User: The target is a helix-turn-helix protein from Burkholderiales, possibly one domain of it: MTDSASRRPTLLQSAPDLGPVVRERRKSQSLRIDDAAGLLGVSVDLMSRLENGQGSVRLDKALAVLDGLGLTLMVLPKEHPWAREAASSSGSGSSGSPTVPPAVPKP

The starting design is an 89-residue minibinder: SREEERERLHREIIRLYDEALALRERGELDSPEGRRKRRRLAEKLLRLAELTGVSFDDLAEDYERGDEASKRVAAGVARAAEEVLRERQ

Here is the predicted structure of the unmutated complex.
Amino acid sequence: MTDSASRRPTLLQSAPDLGPVVRERRKSQSLRIDDAAGLLGVSVDLMSRLENGQGSVRLDKALAVLDGLGLTLMVLPKEHPWAREAASSSGSGSSGSPTVPPAVPKP
Amino acid sequence: SREEERERLHREIIRLYDEALALRERGELDSPEGRRKRRRLAEKLLRLAELTGVSFDDLAEDYERGDEASKRVAAGVARAAEEVLRERQ
Repeated sequence: MTDSASRRPTLLQSAPDLGPVVRERRKSQSLRIDDAAGLLGVSVDLMSRLENGQGSVRLDKALAVLDGLGLTLMVLPKEHPWAREAASSSGSGSSGSPTVPPAVPKP
Repeated sequence: SREEERERLHREIIRLYDEALALRERGELDSPEGRRKRRRLAEKLLRLAELTGVSFDDLAEDYERGDEASKRVAAGVARAAEEVLRERQ
């Protein structure tokens, strides 16, 4: 593990927030947008809209893209300790335990 | 439709990018043919930016694989886009 920051979950506050996460993951795999679209079975236009936060993308398509890129989406109550920790890390630098999030189940 | 035009532009951009990469492999990216391909590519990306409201730079990055050849093509396309925009003034 060379960079602990790359393992932290991303807190999504709105639908466009997913775009940069998908784009960065795709680019880290050295995939051109059409290569990714082909591998994931979606149109290039859909990939472009998802990554750039434009228009709407069906949830089932967005989840398929996340899965195909090796990403997991978690839905947690805001009161859950992991959700509170993620919100604190994104909103303010609080004192306390290491900011490494709890282990997330791997597929 | 606007969706059909976006899909067409994506296909054209992909084709032009592949052709420019092939020209680079032959050492011909700076030839007259290579310059024409990069200009056409820049024009298509600018049109897509107009249709979507996404910046030229963000769209252009979507067609790169991050390797040196792609970066060389992308740099030339960015310069061609600047030339196209100056000519429109």

How does it sit?

Reply: The binder's first helix lies against target Asp34, Val44 and Asp45. Its acidic third helix faces target Arg23, Arg26 and Lys27, and the following loop reaches target Arg32. All structures and binding changes here are computed, not measured.

User: Would His10→Val with Leu59→Ala change binding?

Reply: Yes, predicted binding is far weaker. His10 rests against target Val44 and Asp45, while Leu59 only grazes the target. Smaller side chains may leave gaps, but the mutant has no reliable pose to check.

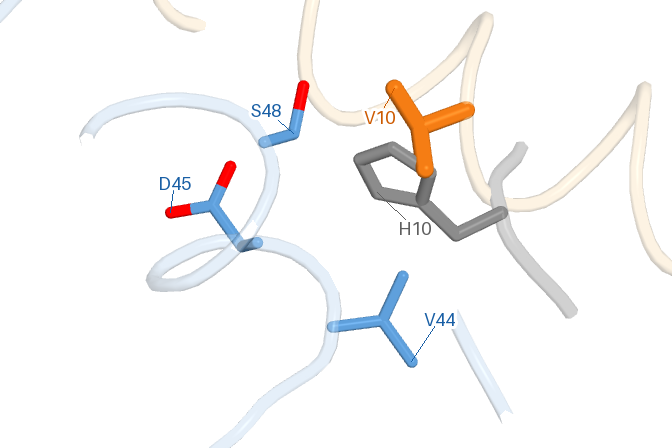
His10→Val near target Val44, Asp45 and Ser48, with the old side chain gray, the new orange and target residues blue. Here and below, any dashes link polar atoms that lie close in one sampled model; the discussion ignores those that don't recur across predictions.

User: Do Tyr17→Arg and Arg65→Asp together favour or disfavour binding?

Reply: They strongly disfavour it in the model. Tyr17 brushes target Arg32, and Arg65 lies against that arginine while pairing with target Asp35. The mutant cannot be placed confidently, so the cause is unclear.

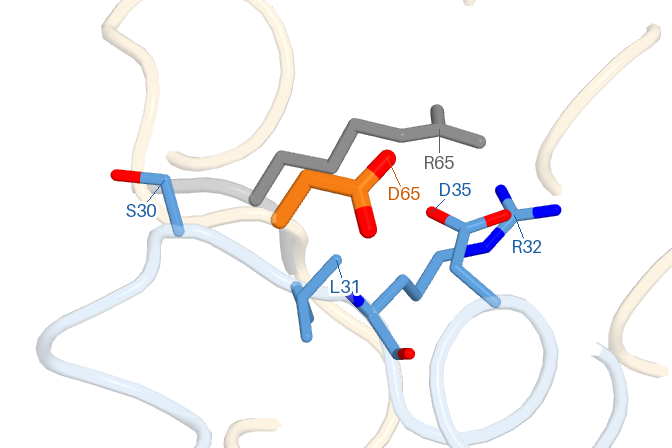
Arg65→Asp, overlaid on the earlier pose, near target Arg32 and Asp35.

User: Could Arg6→His with Glu7→Met give a tighter hold?

Reply: No, the predicted hold is far looser. Both original residues touch target Asp45, Arg6 through a salt bridge. Losing that charge pair may hurt, though no dependable pose emerges.

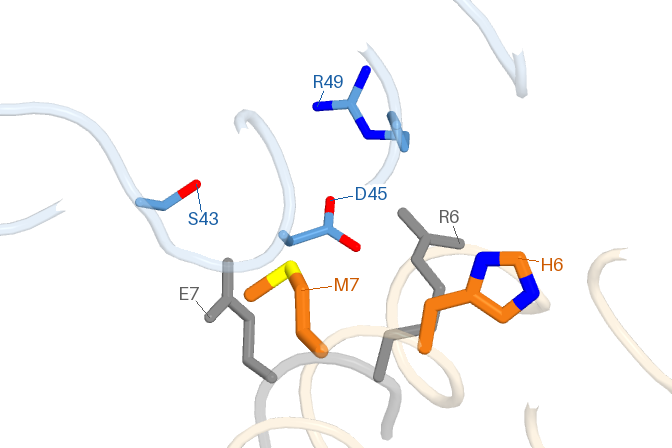
Arg6→His and Glu7→Met near target Asp45 and Arg49.

User: Which way does affinity move with Glu7→Leu and Tyr63→His?

Reply: Sharply downward, by prediction. Leucine removes an acid beside target Asp45, but histidine shrinks the ring lying against target Arg32 and Ile33. Lost packing is plausible, but the mutant's placement is uncertain.

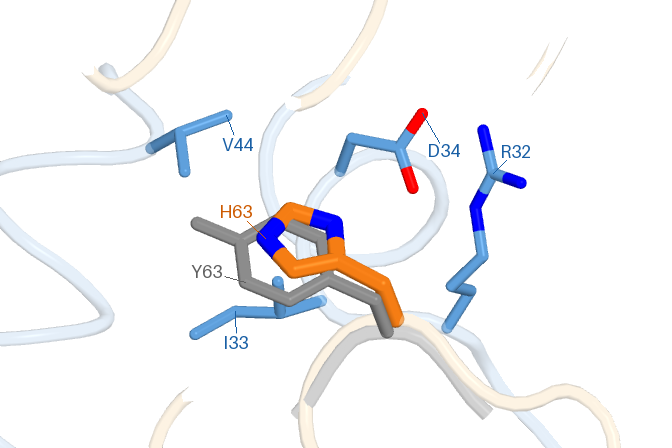
Tyr63→His near target Arg32, Ile33 and Asp34.

User: Is Leu59→Lys with Glu61→Asn predicted to strengthen or weaken binding?

Reply: Neither. Lys59 gains a hydrogen bond to target Ser48. Asn61 trades salt bridges with target Arg23 and Lys27 for hydrogen bonds to Arg26 and Lys27, and binder Asp62 loses its Arg26 bridge. Gains and losses may cancel, and the starting design remains the running best.

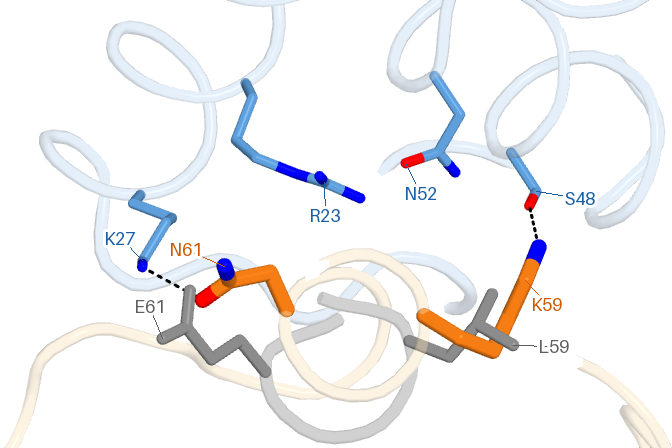
Glu61→Asn and Leu59→Lys near target Arg23, Lys27 and Ser48.

User: Against the running best, does Glu64→Thr with Arg65→Asp improve binding?

Reply: Yes, predicted binding improves, and both mutations carry forward. Position 64 still only skims the target. Asp65 gives up the bridge to target Asp35 but keeps touching target Arg32, now without like-charge repulsion, which may help. Binder Tyr63 exchanges packing on Arg32 for a backbone hydrogen bond.

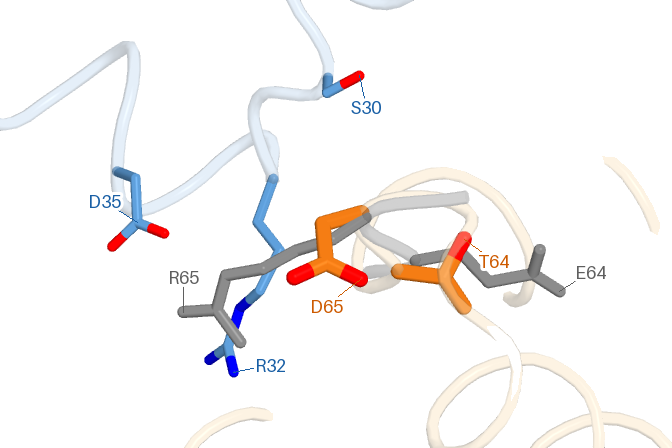
Arg65→Asp and Glu64→Thr near target Ser30, Arg32 and Asp35.

User: Would Thr52→Ser with Asp62→Ala alter binding?

Reply: No, it is predicted to be essentially unchanged. Position 52 still grazes target Gln54. Ala62 loses salt bridges to target Arg23 and Arg26 but keeps the backbone hydrogen bond and packing with Ile33, and sheds repulsion from Glu51, perhaps compensating.

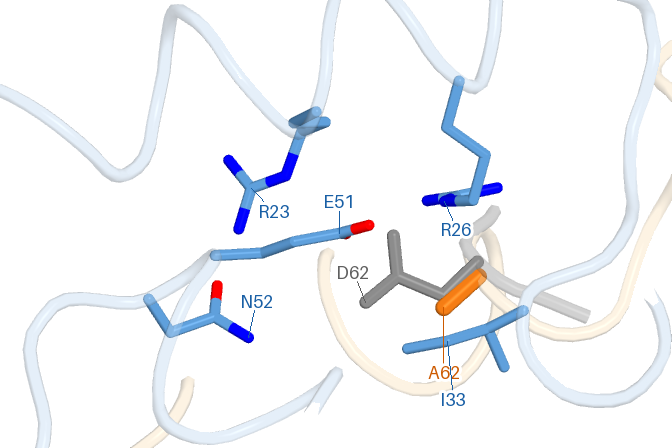
Asp62→Ala near target Arg23, Arg26, Ile33 and Glu51.

User: Does Val54→Ile with Asp65→Glu favour binding?

Reply: It disfavours predicted binding. Ile54 touches target Asn52 and Gln54 as valine does. The longer Glu65 still meets target Arg32 but brings its charge near target Asp35, a possible source of repulsion.

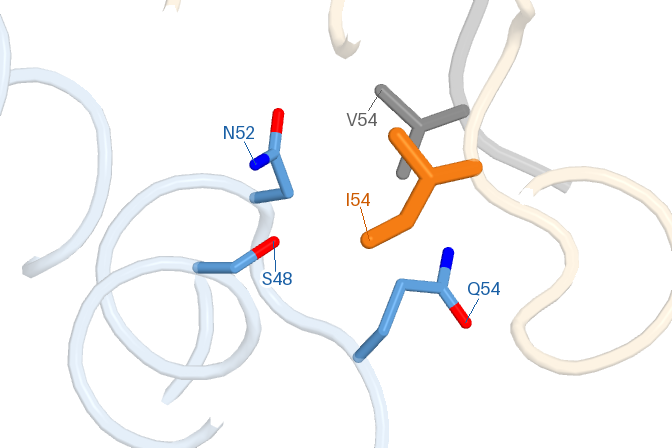
Val54→Ile near target Asn52 and Gln54.

User: Could Thr64→Ala with Asp65→Glu tighten the hold?

Reply: No, the modelled hold loosens. Ala64 loses threonine's light touch on target Leu31 and Arg32, and Glu65 again approaches target Asp35. New hydrogen bonds from binder His10 and Asp62 apparently do not compensate.

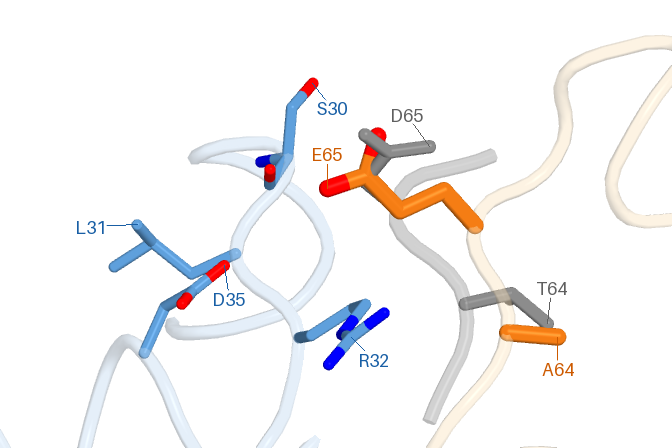
Asp65→Glu and Thr64→Ala near target Leu31, Arg32 and Asp35.

User: Where does affinity go with Thr64→Glu and Asp65→Glu?

Reply: Steeply downward, in the prediction. Glu65 again sits near target Asp35, and binder Tyr63 loses its backbone bond to target Arg32. Only position 64 differs from the previous mutant, so glutamate suits it less than alanine here.

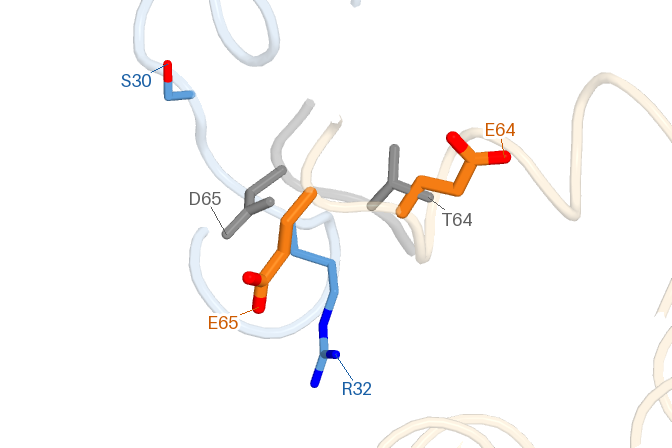
Asp65→Glu and Thr64→Glu near target Ser30 and Arg32.

User: Should Asp18→Tyr with Leu21→Thr strengthen or weaken binding?

Reply: It is predicted to weaken it greatly. Asp18 forms a salt bridge with target Arg32, which Leu21 just brushes. Tyrosine adds bulk and removes that charge, but no trustworthy pose confirms either as the cause.

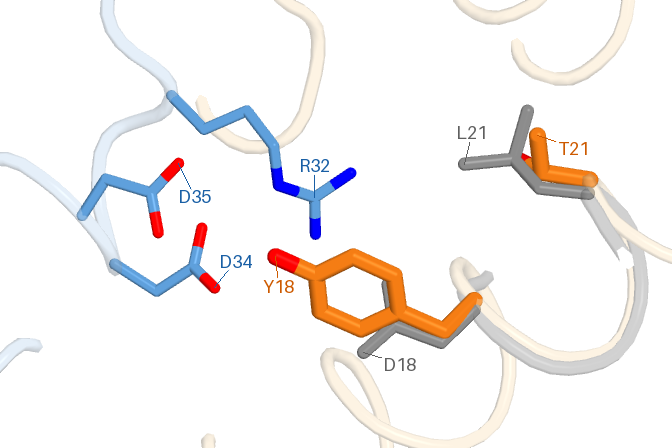
Asp18→Tyr and Leu21→Thr near target Arg32, Asp34 and Asp35.

User: Does Val54→Thr with Thr64→Val improve on the running best?

Reply: No, computed binding declines. The more polar Thr54 keeps target Asn52 but loses Gln54, while Val64 no longer skims target Leu31. Either loss could contribute.

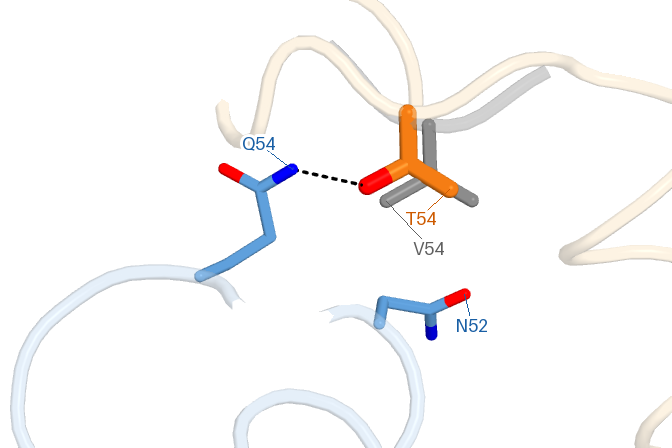
Val54→Thr near target Asn52 and Gln54.

User: Would Asp18→Gln with Tyr63→Phe make a difference?

Reply: Yes, predicted binding is much weaker, with no convincing pose. Glutamine cannot keep the salt bridge to target Arg32, and phenylalanine removes the hydroxyl from the ring against target Ile33. Their effects cannot be separated.

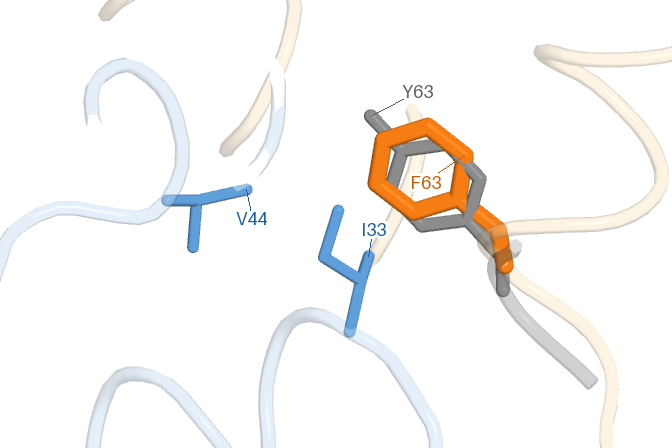
Tyr63→Phe near target Ile33 and Val44.

User: Does Glu7→Lys with Val54→Ile favour or disfavour binding?

Reply: Neither, in the model. Lys7 touches target Asp45 without glutamate's repulsion but forms no salt bridge. Ile54 keeps valine's contacts and seems tolerated, which points to Glu65 in their earlier pairing.

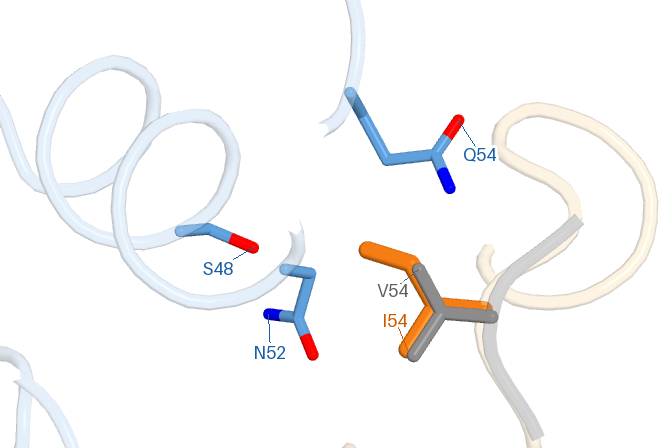
Val54→Ile near target Ser48, Asn52 and Gln54.

User: Could Ile14→Ser with Tyr17→Arg give a tighter hold?

Reply: Yes, the predicted hold tightens, making this the running best. Ser14 replaces hydrophobic contact with a hydrogen bond to target Asp34. Arg17, where tyrosine has no steady contact, salt-bridges to the same acid and lies against target Arg32 despite their like charges. Binder Tyr63 also gains contact with Asp34.

Polar partners for that carboxylate seem to outweigh losing the bonds from binder Asp18 and Tyr63 to Arg32. Arg17 with Asp65 fares badly in the earlier mutant, so the residues at 14 and 64 evidently matter.

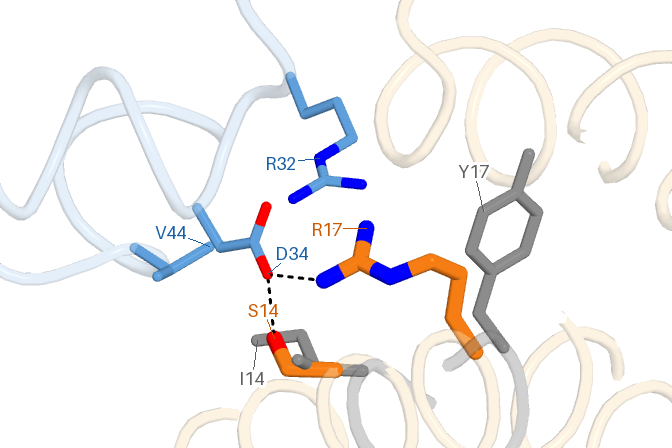
Ile14→Ser and Tyr17→Arg near target Arg32, Asp34 and Val44.

User: Which way does affinity move with Glu3→Asn and Leu21→Glu?

Reply: It is predicted to stay put. Asn3 removes a like charge near target Asp45, and Glu21 gains a salt bridge to target Arg32. Both look helpful, so the contacts do not explain the result.

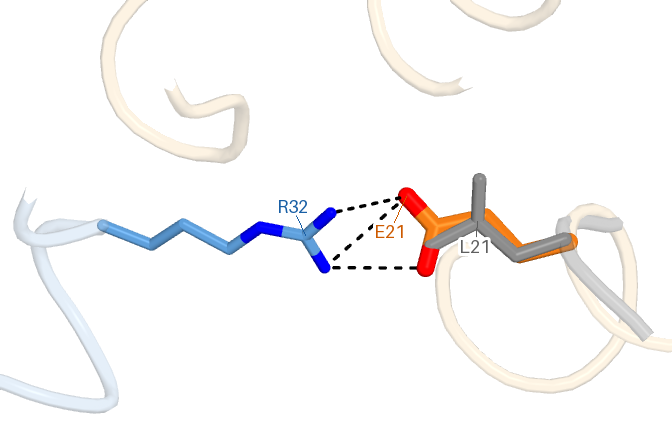
Leu21→Glu near target Arg32.

User: Is Asp58→Glu with Glu61→Asp expected to strengthen or weaken binding?

Reply: Neither; predicted binding stays similar. Glu58 loses the salt bridge to target Arg23 but keeps its backbone hydrogen bond and packing there. Asp61 still pairs with target Arg23 and Lys27, perhaps because their long side chains can adjust.

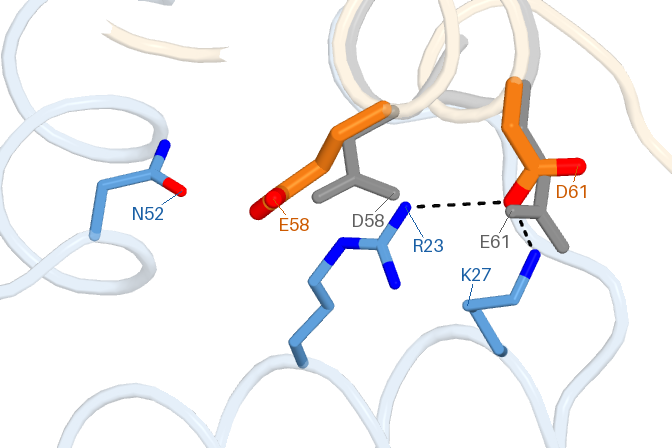
Asp58→Glu and Glu61→Asp near target Arg23, Lys27 and Asn52.

User: Which design is best overall?

Reply: The one carrying Ile14→Ser, Tyr17→Arg, Glu64→Thr and Arg65→Asp. It has a confidently modelled interface and is predicted to bind far better than the start.

Its sequence is: SREEERERLHREISRLRDEALALRERGELDSPEGRRKRRRLAEKLLRLAELTGVSFDDLAEDYTDGDEASKRVAAGVARAAEEVLRERQ

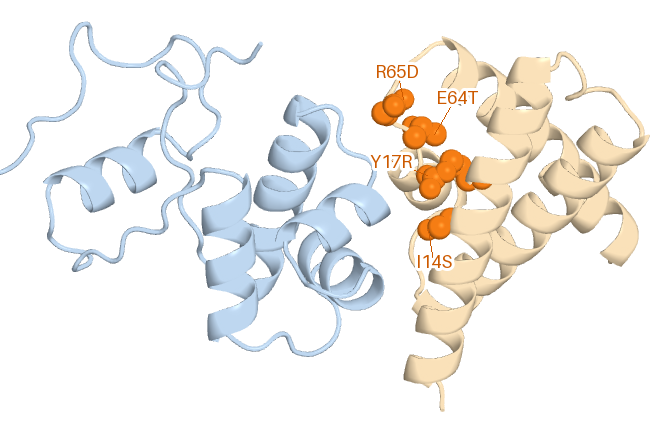
The final complex, with the target pale blue, the binder pale orange and changed side chains as orange spheres.

User: What does this target want from a binder?

Reply: The predictions favour a small hydrogen-bonding residue at binder position 14 together with arginine at 17, both meeting target Asp34. Beside target Arg32, they favour Thr64 with a short acid at 65. Acids at 58, 61 and 62 face the target's basic patch and tolerate some substitution, while the backbone at 62 bonds to target Ile33.

They also favour keeping Arg6 and His10 against target Asp45, Tyr63 against Ile33, a branched hydrophobic residue at 54 against Asn52, and Asp18. Mutants replacing Arg6, His10, Asp18 or Tyr63, or placing glutamate at 65 near target Asp35, all lose predicted binding, so those changes are best avoided. Each comes paired with another mutation, however, so the evidence supports combinations more firmly than single residues.